The target is the XisI protein from Bacteroidota.

Target sequence: MAKALKYEKAIINFLNEYSQIKPYGFKNVNNQVIIDKKNQHYQLIRVGWHERKHVHYAVFHFDIIDGKIWIQQNRTDRPVVDELVELGIPEKDIVVACFTPVEMPEQAAA

Starting minibinder sequence: PSIEEKRRLLELAKEQGGKGRERIEMIIKFAAAQKDVPEIHQAAVEYLEELIEESLLSPETQEKVRALNN

All structures and binding effects described here are computed, and would need to be confirmed by experiment.

The first mutant, G17N/R23H/M26Y, is predicted to bind much more weakly than the starting design, which serves as the template. Binder Gly17 makes a main-chain hydrogen bond with target Asn74, whereas Asn17 only grazes target Gln73 and Arg75. The other swaps remove binder Arg23's hydrogen bond to the target Arg75 backbone and binder Met26's packing against target Met104. Any of these losses could contribute.

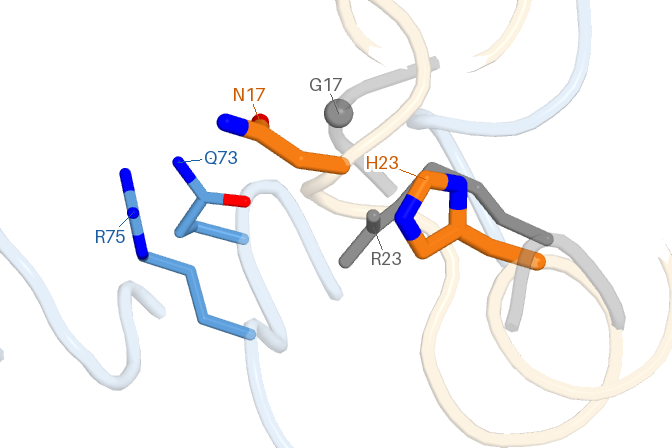
G17N/R23H near target Gln73 and Arg75, with the old binder overlaid on the new pose, old side chains in gray, new ones in orange and target residues in blue. These views use one predicted model apiece and draw its polar contacts as dashes; a bond that most other predictions lack is treated as absent in the text.

G18A/S55G/T61I underperforms the template in silico by a wide margin. Binder Ala18 rests against target Ala97 but lacks glycine's backbone hydrogen bond to it. Gone too are the binder hydroxyls of Ser55, which bonds to the target backbone at Lys22 and Tyr24, and of Thr61, which bonds to target Asp77. Isoleucine still touches that aspartate, but probably makes a poor partner for a carboxylate.

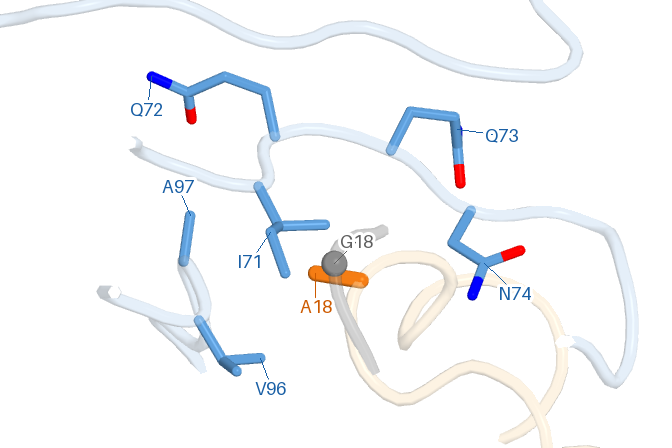
G18A beside target Gln73, Asn74, Val96 and Ala97.

With G17W/R23S/M26Y, the binder is predicted to bind far more weakly. Its Trp17 lies against target Arg75 instead of bonding to Asn74, while its Ser23 and Tyr26 find no lasting partner. The binder shifts, and its Gly18 loses the hydrogen bond to target Ala97. A large aromatic ring apparently cannot make up for these losses.

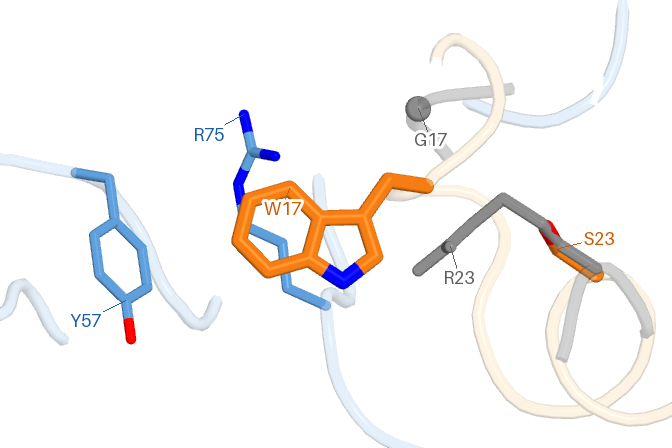
G17W/R23S near target Tyr57 and Arg75, with the old binder overlaid on the new pose.

In silico, Q16V/E54R greatly underperforms the template. Binder Glu54 lies against target Phe26 and Tyr57, hydrogen-bonds to that tyrosine and forms a salt bridge with target Arg75. Arginine retains only the backbone's bond to target Arg46, plausibly because this basic patch repels it. Binder Val16 also lacks glutamine's contact with target Val102, and the adjoining loop loses its bonds to target Asn74 and Ala97, so charge reversal may not be the whole cause.

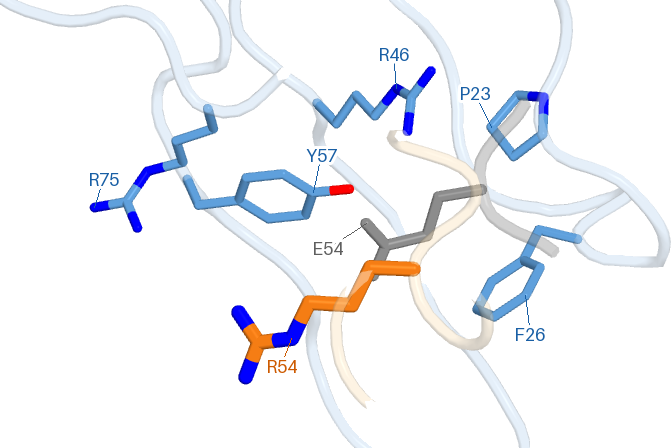
E54R among target Phe26, Arg46, Tyr57 and Arg75.

The mutant R21G/M26L/L56I is predicted to bind much more weakly. Binder Leu56 nestles against target Arg46, Val59, Arg75 and Thr76 and pairs its backbone with that of Asp77; isoleucine keeps only the Arg75 and Thr76 contacts. Binder Gly21 cannot cover target Asp77 and Pro79 as arginine does, and binder Leu26 no longer holds target Met104. The binder settles into a shifted position whose new contacts evidently do not compensate.

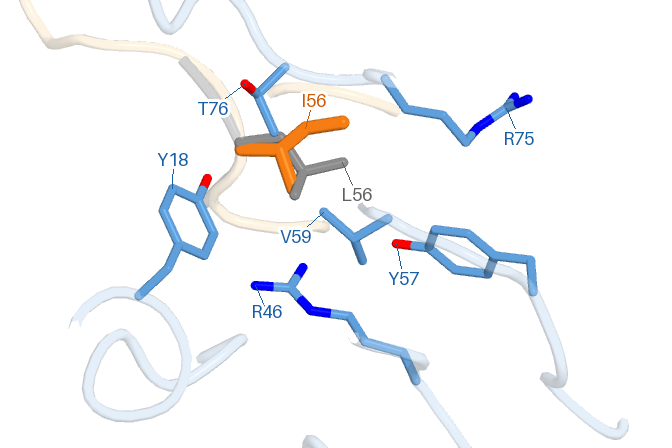
L56I among target Arg46, Val59, Arg75 and Thr76.

L9W/G17P/L56V is predicted to bind much more tightly and becomes the template. Where binder Leu9 meets only target Pro105, Trp9 spreads across Val102, Met104 and Pro105 and donates a hydrogen bond to the Val102 backbone. Binder Pro17 preserves the main-chain bond to target Asn74 and adds packing against Ala97, Cys98 and Phe99, perhaps also stiffening its loop. Beside it, binder Gln16 now bonds to the target Phe99 backbone. Binder Val56 buries against target Thr76 alone but, unlike isoleucine earlier, keeps the backbone bond to Asp77. The contacts suggest that the gain comes from positions 9 and 17, although no swap is tested alone.

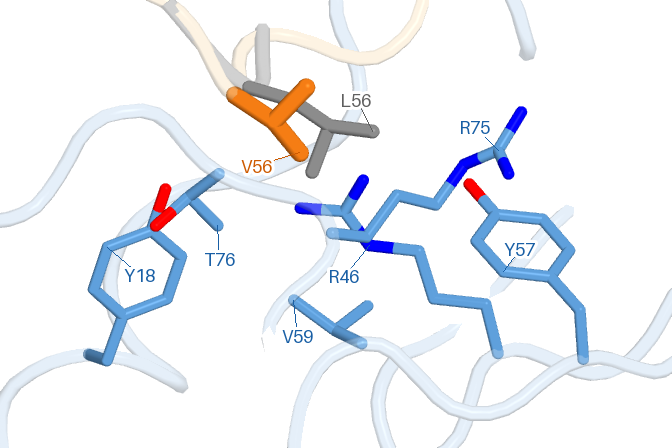
L56V among target Arg46, Val59, Arg75 and Thr76.

Against this new template, E15Y/F30K underperforms heavily in silico. Binder Tyr15 gains contact with target Phe99, but Lys30 gives up phenylalanine's packing against target Met104, and binder Trp9 comes away from target Val102. A hydrophobic ring at binder position 30 may help to hold this target loop in place.

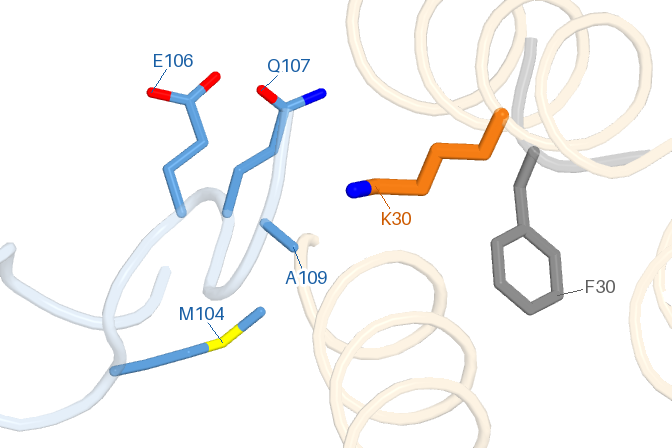
F30K near target Met104, Glu106 and Gln107.

The pair L12M/L57Q is predicted to bind far more weakly. In the template, binder Leu12 touches target Val102 and binder Leu57 leans on target Asp77. The mutant cannot be placed reliably on the target, so its contacts offer no explanation.

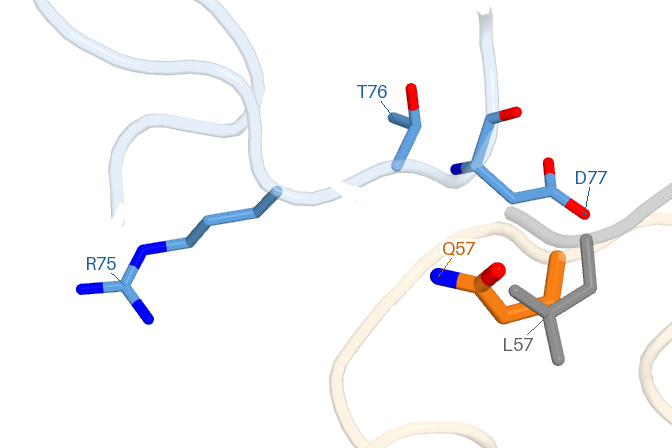
L57Q beside target Arg75, Thr76 and Asp77.

Carrying L12T/Q34D, the binder substantially underperforms in silico. Its Thr12 loses leucine's contact with target Val102, and its Trp9 also lets go of that valine. Binder Gln34 sits at the edge of target Glu106, so an aspartate there might repel the loop, though the effects of the swaps cannot be separated.

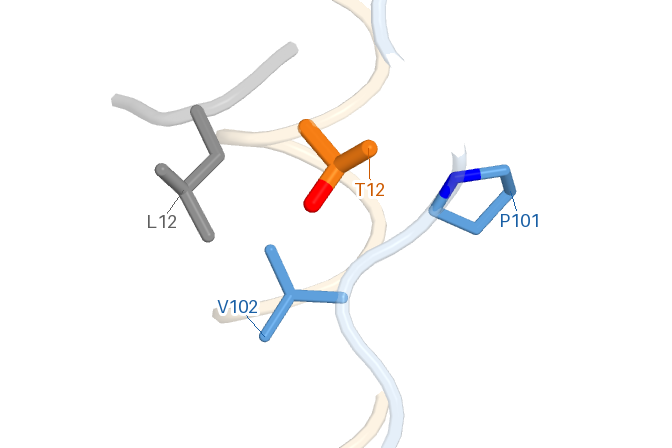
L12T near target Pro101 and Val102.

P1R/F30Q/E53P is predicted to bind much more weakly than the template, and its bound arrangement is uncertain. The swaps replace binder Pro1 and Phe30, which contact target Pro105 and Met104 respectively, and binder Glu53, which touches target Phe26 and pairs its backbone with Gly25. Proline has no amide hydrogen and may disturb the helix that supports this pairing.

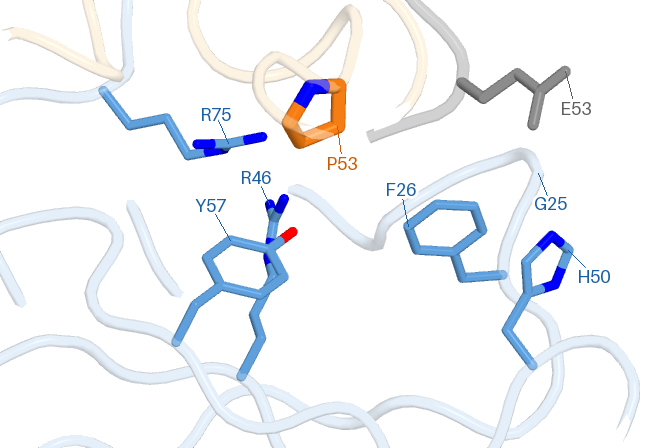
E53P near target Gly25 and Phe26, with the mutant overlaid on the template's pose.

In silico, Q16N/E53D/S58A falls far short of the template. Binder Asp53 reproduces glutamate's contacts with target Gly25 and Phe26, which suggests that the cost lies elsewhere. The shorter binder Asn16 still touches target Cys98 but loses both packing and hydrogen bonding to Phe99. Binder Ala58 keeps its backbone bond to target Asp77 but lacks the serine hydroxyl that reinforces it.

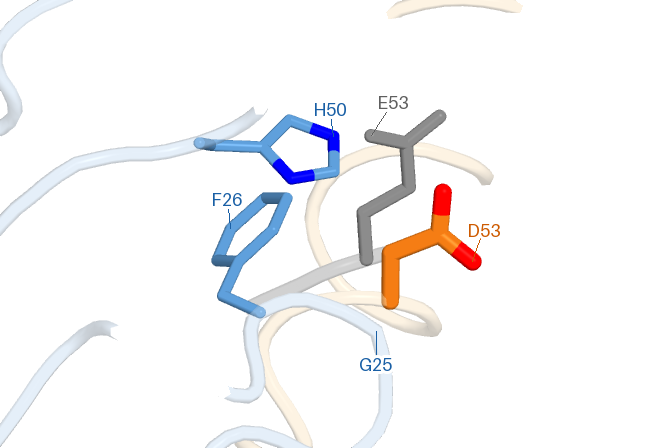
E53D beside target Gly25, Phe26 and His50.

The K6R/R21I/L57E mutant is predicted to bind far more weakly, with no dependable model of the complex. In the template, binder Lys6 forms a salt bridge with target Glu106, and binder Arg21 and Leu57 both lie against target Asp77. Removing a positive charge and adding a negative one beside that aspartate is probably unfavorable.

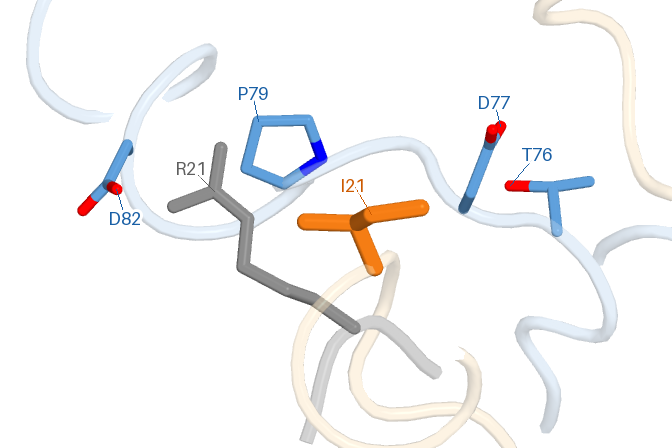
R21I near target Asp77, Pro79 and Asp82.

E50I/E54R/L57R underperforms sharply in silico, and where it would sit is unclear. Binder Glu50 only skirts target Arg75, whereas Glu54 forms a salt bridge with it. Replacing both acids, and putting another arginine at binder position 57, likely mismatches the charge around target Arg46 and Arg75, in keeping with the earlier E54R mutant.

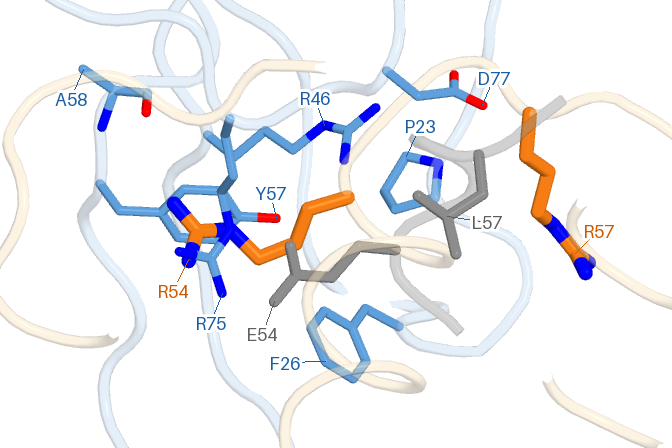
E54R/L57R near target Arg46, Tyr57, Arg75 and Asp77, with the mutant overlaid on the template's pose.

With Q34K/V56E/T61I, the design is predicted to bind much more weakly and has no well-defined binding mode. Binder Gln34 is peripheral in the template, but Val56 and Thr61 both hydrogen-bond to target Asp77. Bringing a carboxylate close to that aspartate while removing a hydroxyl partner could account for the decline.

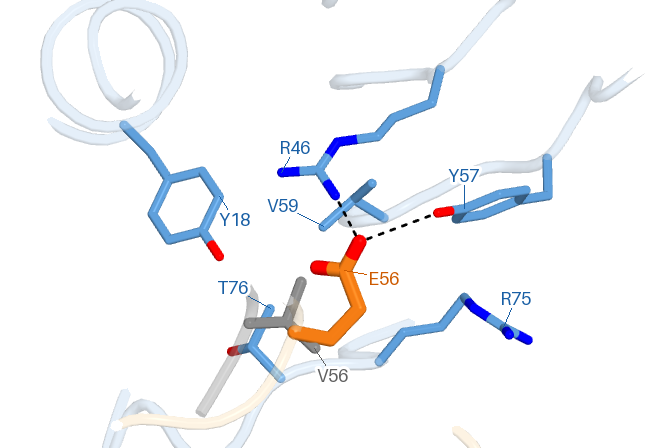
V56E among target Arg46, Val59, Arg75 and Thr76.

The combination E5I/W9F/I24F greatly underperforms in silico, yielding no trustworthy complex. Binder Glu5 makes little contact in the template. Phenylalanine at binder position 9 cannot supply tryptophan's hydrogen bond to target Val102, and at position 24 it may be too bulky for the space isoleucine fills against target Thr76 and Asp77.

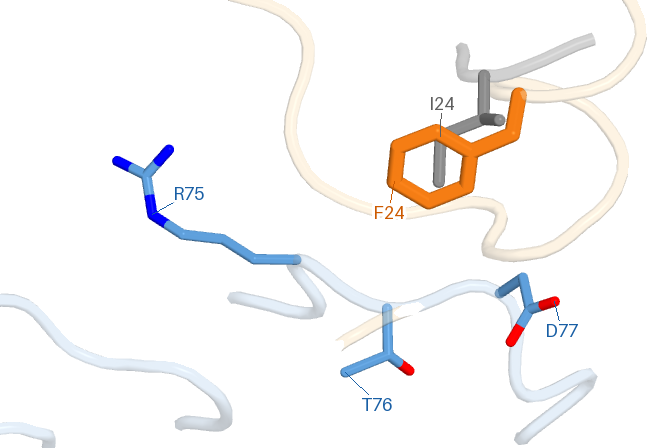
I24F beside target Arg75, Thr76 and Asp77.

P1Q/L12E is predicted to bind more tightly than the template, and both swaps are kept. Binder Gln1 rests on target Pro105 as proline does, while binder Glu12 only brushes target Phe99 and Val102, so leucine's packing there appears dispensable. Elsewhere, binder Arg23 gains packing against target Arg75, and binder Met26 returns to target Met104. These adjustments may contribute, as the swapped residues' own contacts do not explain the gain.

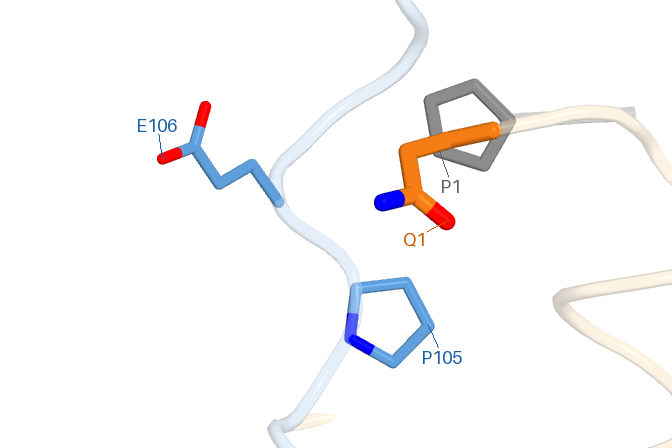
P1Q beside target Pro105 and Glu106.

The best design overall carries P1Q/L9W/L12E/G17P/L56V. Its interface is modelled with confidence, and it is predicted to bind much more tightly than the starting design.

Final sequence: QSIEEKRRWLEEAKEQPGKGRERIEMIIKFAAAQKDVPEIHQAAVEYLEELIEESVLSPETQEKVRALNN

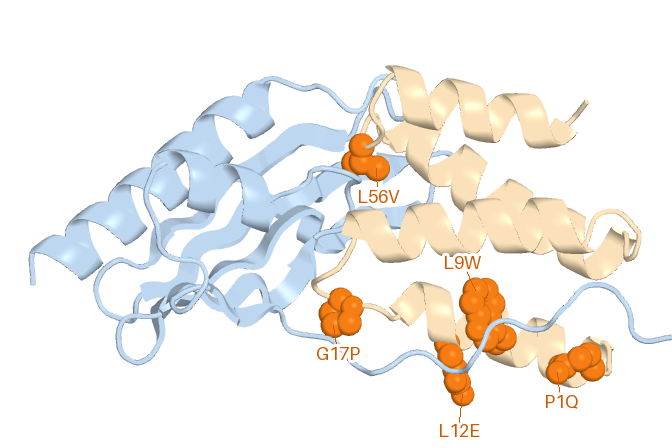
The whole final complex, with the target in pale blue, the binder in pale orange and side chains that differ from the start as orange spheres.

For this target, the predictions favor a binder that hydrogen-bonds to exposed loops and adds packing without disturbing those bonds. Along target Val102 to Pro105, they favor hydrophobic cover from binder Trp9, Met26 and Phe30, while position 12 can be polar. Near target Asn74 and Ala97 to Phe99, they favor the reach of binder Gln16 followed by a compact Pro17 and Gly18. Binder position 54 is best kept acidic opposite target Arg75, with the hydroxyl of binder Ser55 facing the target backbone at Lys22 and Tyr24. Around target Thr76 and Asp77, the preferred binder offers hydroxyls from Ser58 and Thr61, aliphatic packing from Ile24, Val56 and Leu57, and the basic Arg21, which finally also reaches target Asp82. Because every mutant combines swaps, these preferences are inferences. The predictions argue against positive charge at binder position 54, acids at 56 or 57, loss of the interface hydroxyls, and swaps that break the backbone bonds to target Gly25, Asn74, Asp77 or Ala97.